Designing a minibinder against a Piscirickettsia protein

The target is a tRNA pseudouridine synthase C family protein from Piscirickettsia. Its binding site combines hydrophobic helix surfaces with two proline-containing loops and several charged residues.

Target sequence: MNQTTCIAIASLLQELEKTLREQRLWEAEAPCKSALLSQEPFCVDTLHFSQWVQWIFLPRMKVIIAAGEDLPLAPGIAPMAEAGLKAQGVRGQEIIRIFKQFDQLLA

Starting minibinder, 75 residues: RESFYRLREIFRRFRRLVDFVRLLQGEGSSWRERLFELFVEFVRELVGVDPEELVSQEEFERLLREFGEYYAENQ

The predicted pose of the binder on its target:
Amino acid sequence: MNQTTCIAIASLLQELEKTLREQRLWEAEAPCKSALLSQEPFCVDTLHFSQWVQWIFLPRMKVIIAAGEDLPLAPGIAPMAEAGLKAQGVRGQEIIRIFKQFDQLLA
Amino acid sequence: RESFYRLREIFRRFRRLVDFVRLLQGEGSSWRERLFELFVEFVRELVGVDPEELVSQEEFERLLREFGEYYAENQ
Repeated sequence: MNQTTCIAIASLLQELEKTLREQRLWEAEAPCKSALLSQEPFCVDTLHFSQWVQWIFLPRMKVIIAAGEDLPLAPGIAPMAEAGLKAQGVRGQEIIRIFKQFDQLLA
Repeated sequence: RESFYRLREIFRRFRRLVDFVRLLQGEGSSWRERLFELFVEFVRELVGVDPEELVSQEEFERLLREFGEYYAENQ
């Protein structure tokens, strides 16, 4: 992954954390280990979508970009963010916008 | 049919999403059945209807077989 893309992703991750905090979706205490080790995609059986973002997506993405690893192109996260936040009962316009920008960077 | 080609392109996009989630989270034992449910939801978010409303049952079953083959090959 080139440096310009890494910098742009890092900026989106910071904005995503800020947005989660502003919308009071950021948690101080982690879910239990078994919840984080869910055997289902997006941990849909154990986590709300915003928890998956905070405890799985953000930490894992930070490791990937720090190591300079490649990411799959065009991941399509934004539609799933729309579905997950709707199921959670959260108005997630700004979160969804950030994921749309993320999807565009990796297009 | 245009609807089938559209759904097939959405399916290809969904496969890339699955690869991305596997990179972040790893793959669990329940993924095959849950990925089907997620695909239906992915289609709803993109086009506003269930995949079964876009194509015939036969066309839909064809896509499900392709999905099963893709998932088996990429384990």

All structures here are computed rather than measured, as is every verdict on whether binding improves, weakens or holds steady. Each candidate is made from, and compared with, the best design so far, called the reference. Substitutions are always in the binder.

1. Problem: What do Arg16Leu in helix 1, Ser29His and Ser30Lys in the loop, and Phe42Val in helix 2 do together? Solution: Predicted affinity decreases. Leu16 still touches target Ala74 but lacks arginine's hydrogen bond to the target's Leu73 backbone, and His29 loses a backbone hydrogen bond to target Gln39. Lys30, like serine, only grazes the target. The smaller Val42 gives up most of the packing against target Pro79 and Met80. Any of these losses could contribute.

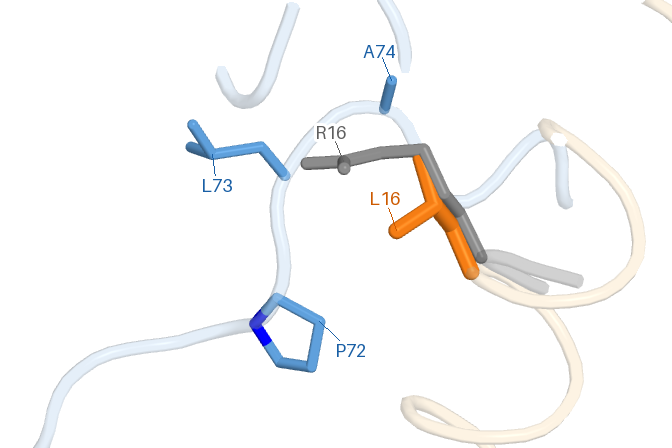
Arg16Leu, with the old side chain in gray, the new one in orange, and target Pro72, Leu73 and Ala74 in blue. Dashes in these pictures mark polar contacts in a single prediction; a bond that most other predictions lack is treated as absent in the text.

2. Problem: How does Leu23Phe in helix 1 fare? Solution: It is predicted to be harmless, and the reference stays. The ring keeps leucine's contact with target Ile64 and reaches Pro72. However, binder Arg16 and Leu17 lose hydrogen bonds to the target backbone, which may offset the added packing.

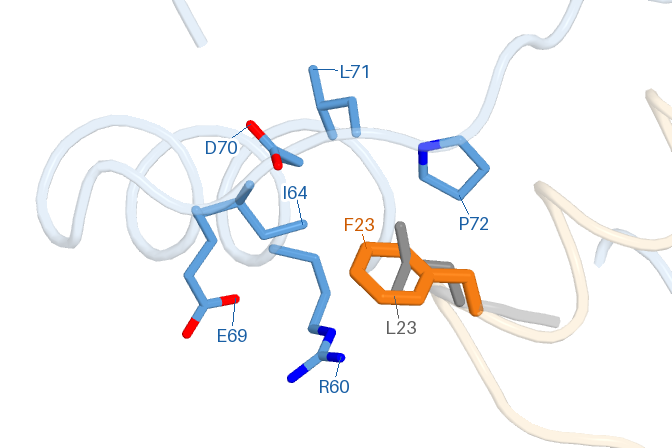
Leu23Phe beside target Arg60, Ile64 and Pro72.

3. Problem: What follows from Leu35Tyr in helix 2? Solution: Predicted affinity is about the same, so leucine remains. Leu35 rests against target Pro41, whereas tyrosine finds no lasting partner, suggesting that this contact is dispensable.

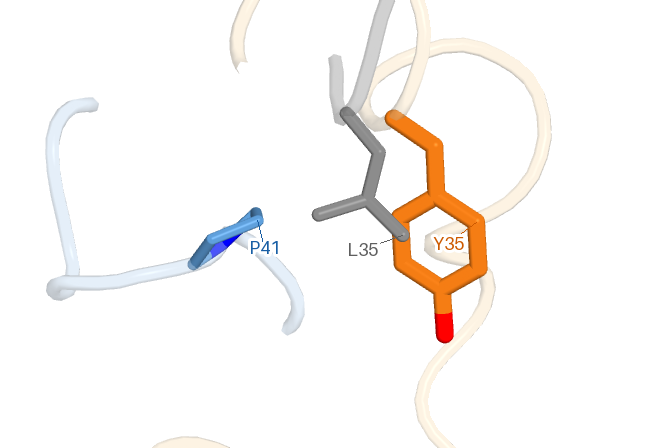
Leu35Tyr with target Pro41.

4. Problem: What is the effect of Gln25Glu at the end of helix 1? Solution: The calculation has no clear preference, and the reference stands. Glutamate keeps hydrogen bonds to the target's Trp52 and Phe42 backbone, but loses the bond to the Glu40 backbone and the contact with Pro41. Both side chains accept hydrogen bonds, which may be what matters here.

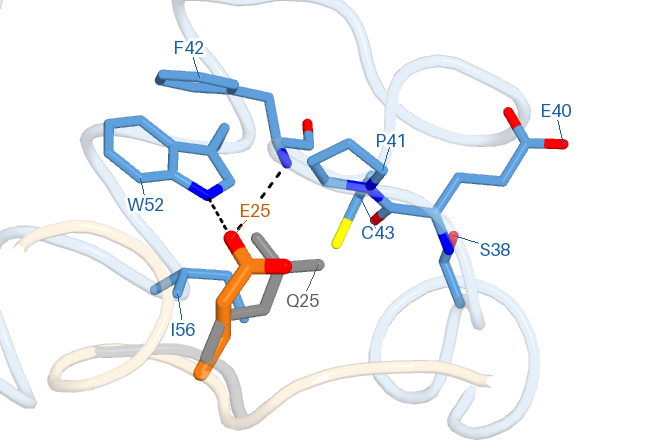
Gln25Glu among target Glu40, Pro41, Phe42 and Trp52.

5. Problem: How do Leu17Val and Phe20Val in helix 1 compare with the reference? Solution: The pair is predicted to be harmless but is not adopted. Both valines lose contact with target Pro75 and Ile77, and Val20 no longer reaches target Phe57, Met61, Leu71 or Phe102. New contacts from binder Arg13, Arg16 and Val21 may compensate, though they do not clearly explain so mild an outcome.

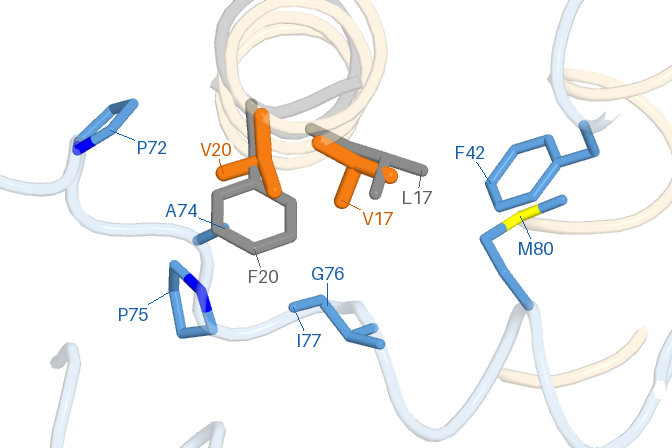
Phe20Val and Leu17Val with target Phe42, Pro72, Pro75 and Ile77.

6. Problem: What happens with Arg13Ile and Arg16Pro in helix 1? Solution: Predicted affinity is far lower. Arg13 only skims the target in the reference, while Arg16 engages target Leu73 and Ala74. The candidate cannot be placed reliably, so its contacts are unknown. Proline lacks a backbone amide hydrogen and plausibly disrupts the helix, but it is not tested alone.

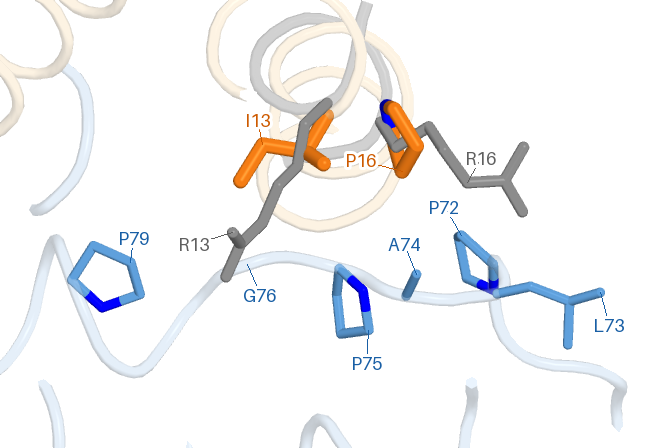
Arg16Pro and Arg13Ile with target Leu73, Ala74, Gly76 and Pro79.

7. Problem: What does Glu27Pro do in the loop after helix 1? Solution: It is predicted to be helpful and enters the reference. Glutamate has no stable target contact, and proline merely brushes target Gln39, while binder Val21 gains packing against target Pro41. Proline restricts backbone motion, so it may hold the loop in a suitable shape.

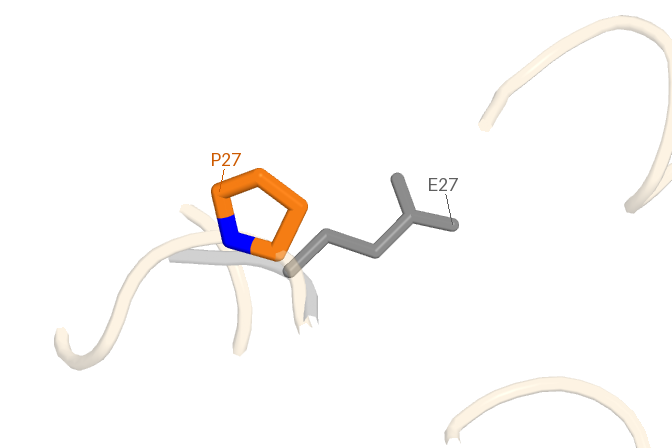
Glu27Pro, with no target residue near enough to draw.

8. Problem: How does the design respond to Leu17Tyr in helix 1, Arg34Tyr in the loop, and Glu45Ile and Leu46Phe in helix 2? Solution: It underperforms badly in silico, and no trustworthy bound arrangement emerges. In the reference, Arg34 and Glu45 form salt bridges with target Glu40 and Lys86 respectively, while both leucines meet hydrophobic surfaces. Removing the charges, crowding those surfaces with rings, or both could be responsible.

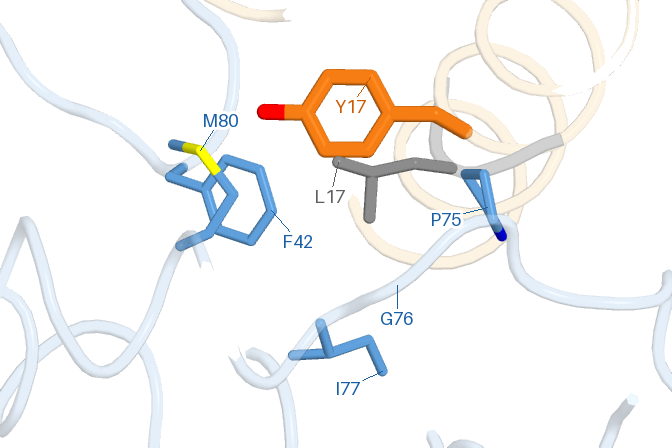
Leu17Tyr with target Phe42, Pro75, Ile77 and Met80.

9. Problem: What comes of Glu41Tyr and Glu45Asp in helix 2? Solution: The pair is disfavored by the calculation. Tyr41 lies against target Ala83 as glutamate does. The shorter Asp45 loses its Ala83 contact and the salt bridge to target Lys86, yet stays near the target's negative Glu82. Keeping a repulsion while losing an attraction is a plausible cause, although tyrosine may contribute.

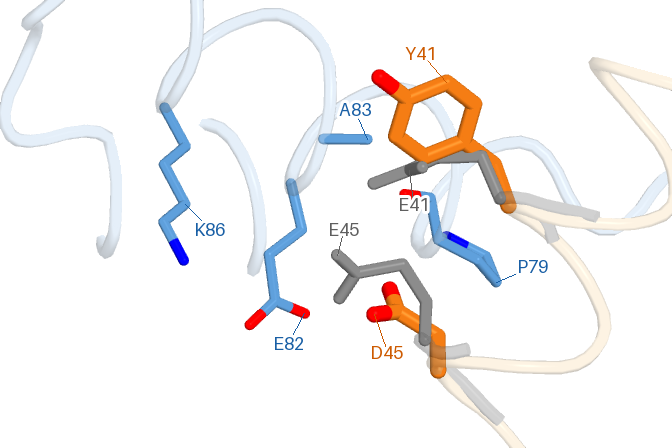
Glu45Asp and Glu41Tyr near target Pro79, Glu82, Ala83 and Lys86.

10. Problem: What results from Arg13Ile, Leu24Trp, the loop substitution Gly28Thr, and Leu35Trp? Solution: Predicted affinity decreases sharply. Trp24, in helix 1, keeps leucine's contacts with target Trp52, Phe57, Arg60 and Met61 and adds Ile56. Thr28 settles against target Gln39, while binder Ser29 loses its hydrogen bond there. Contacts at positions 13 and 35 change little. The tryptophans may be too bulky, but the contacts do not explain so large a drop.

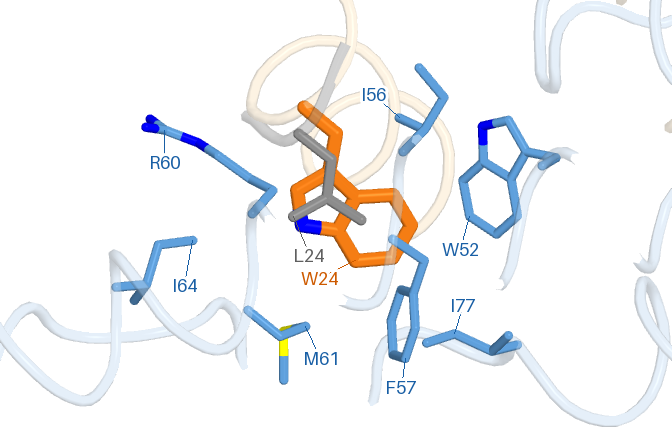
Leu24Trp among target Trp52, Ile56, Phe57, Arg60 and Met61.

11. Problem: How do Leu23Asn and Phe42Leu fare together? Solution: They are predicted to be harmful. Polar Asn23 keeps the backbone hydrogen bond to target Arg60 but leaves Ile64. Leu42 holds target Pro79 and Met80 but loses Gly76, and binder Glu45 slips off target Ala83. Reduced packing at either substituted position could account for this.

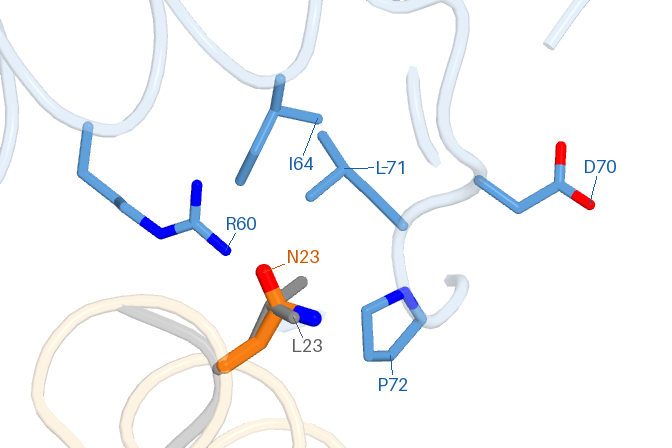
Leu23Asn beside target Arg60, Ile64 and Pro72.

12. Problem: What does Leu23Phe do now that the reference carries Pro27? Solution: Predicted affinity is again essentially unchanged, and the substitution is set aside. The ring adds target Pro72 to its Ile64 contact, perhaps balanced by binder Phe20 losing target Phe102 and binder Val21 losing target Pro41.

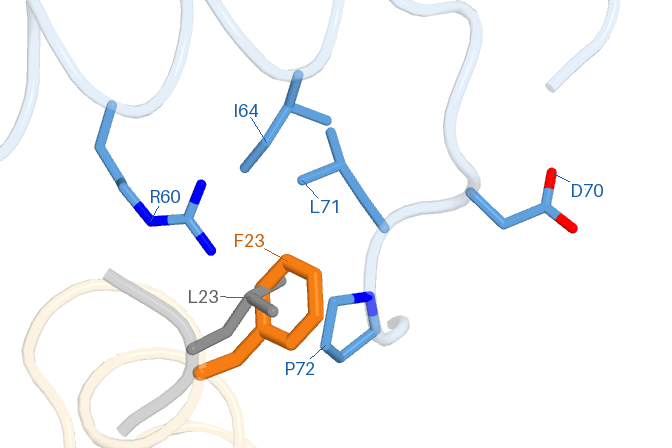
Leu23Phe with target Ile64, Leu71 and Pro72.

13. Problem: What if Leu23Phe, Gln25Glu and Leu35Tyr are combined with Phe36Arg in helix 2? Solution: This candidate outperforms the reference in silico, and all four substitutions carry forward. Phe23 loses the backbone bond to target Arg60 but spans Ile64, Leu71 and Pro72. Glu25 keeps hydrogen bonds to target Phe42 and Trp52, and binder Trp31 gains contact with that phenylalanine. Neither Tyr35 nor Arg36 steadily touches the target. The first three substitutions are each neutral alone, so the gain may come from Arg36 or from the combination.

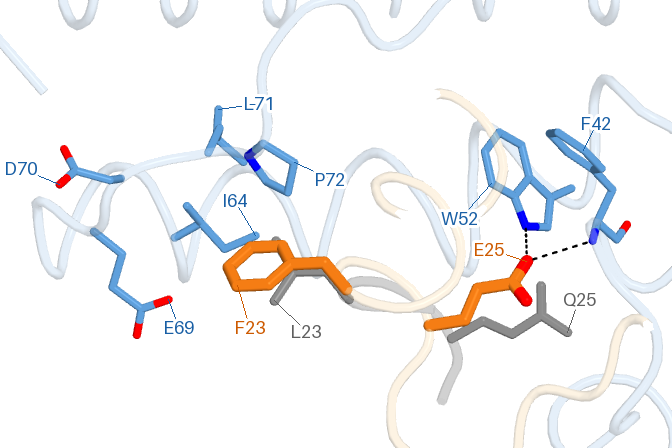
Gln25Glu and Leu23Phe with target Phe42, Trp52, Ile64, Leu71 and Pro72.

14. Problem: What is the effect of Arg16Thr with Tyr70Asp in helix 3? Solution: Predicted affinity increases, and both join the reference. Arg16 by now only rests against target Ala74, whereas Thr16 also hydrogen-bonds to its backbone, a role suited to a short hydroxyl side chain. Position 70 has no lasting target contact before or after, but an indirect contribution remains possible.

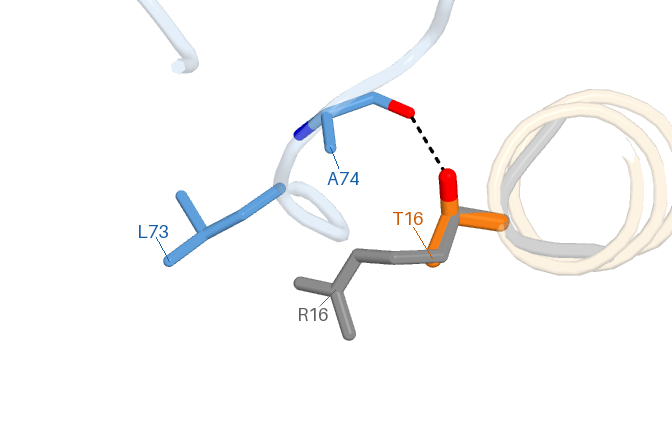
Arg16Thr beside target Leu73 and Ala74.

15. Problem: What follows from Arg32Ala in the loop and Leu38Arg in helix 2? Solution: The calculation strongly disfavors the pair and yields no dependable complex. In the reference, Arg32 has no steady target partner, while Leu38 touches target Pro41 and Met80. Placing a charge against these nonpolar residues is the likelier cause.

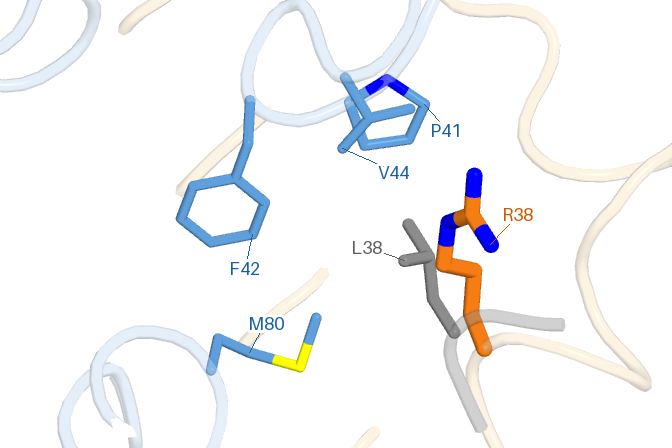
Leu38Arg with target Pro41, Phe42, Val44 and Met80.

16. Problem: How does Leu38Arg fare alongside Thr16Arg? Solution: Predicted affinity is much lower. Arg16 lacks threonine's hydrogen bond to target Ala74, and Arg38 keeps target Pro41 but trades Met80 for Val44. Binder Ser30, Trp31 and Arg34 also lose contacts. Both candidates carrying Arg38 fall steeply, which implicates it without isolating it.

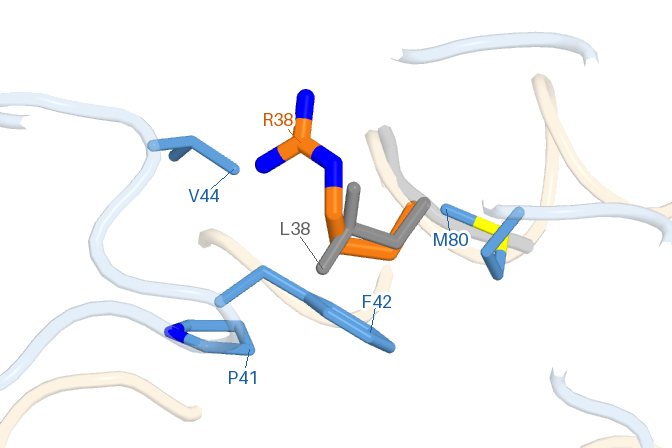
Leu38Arg near target Pro41, Phe42, Val44 and Met80.

The best design is candidate 14, with predicted affinity far higher than the starting design's. It carries Arg16Thr, Leu23Phe, Gln25Glu, Glu27Pro, Leu35Tyr, Phe36Arg and Tyr70Asp.

Final sequence: RESFYRLREIFRRFRTLVDFVRFLEGPGSSWRERYRELFVEFVRELVGVDPEELVSQEEFERLLREFGEDYAENQ

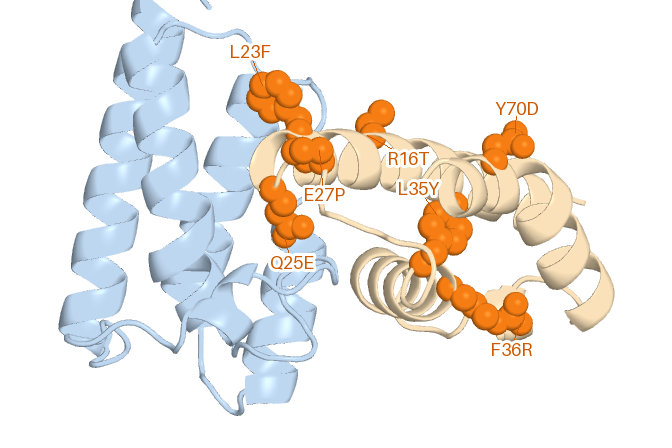
The final complex, with the target in pale blue, the binder in pale orange, and side chains that differ from the start as orange spheres.

For this target, the predictions favor a hydrophobic binder face. In helix 1, Leu17, Phe20 and Phe23 cover the target's Leu71 to Met80 stretch, while Leu24 meets target Trp52, Phe57 and Met61. Valines are tolerated at 17 and 20, and leucine or phenylalanine serves at 23. In helix 2, Leu38, Phe42 and Leu46 cover target Pro41, Pro79 and Met80.

Around that face, the favored design has threonine at 16, a hydrogen-bond acceptor at 25, proline at loop position 27, and the long charged Arg34 and Glu45 opposite target Glu40 and Lys86. The warnings all come from combined substitutions, but the predictions argue against charge at 38, proline within helix 1, tryptophan at 24, asparagine at 23, smaller side chains at 42, and loss of the salt bridges.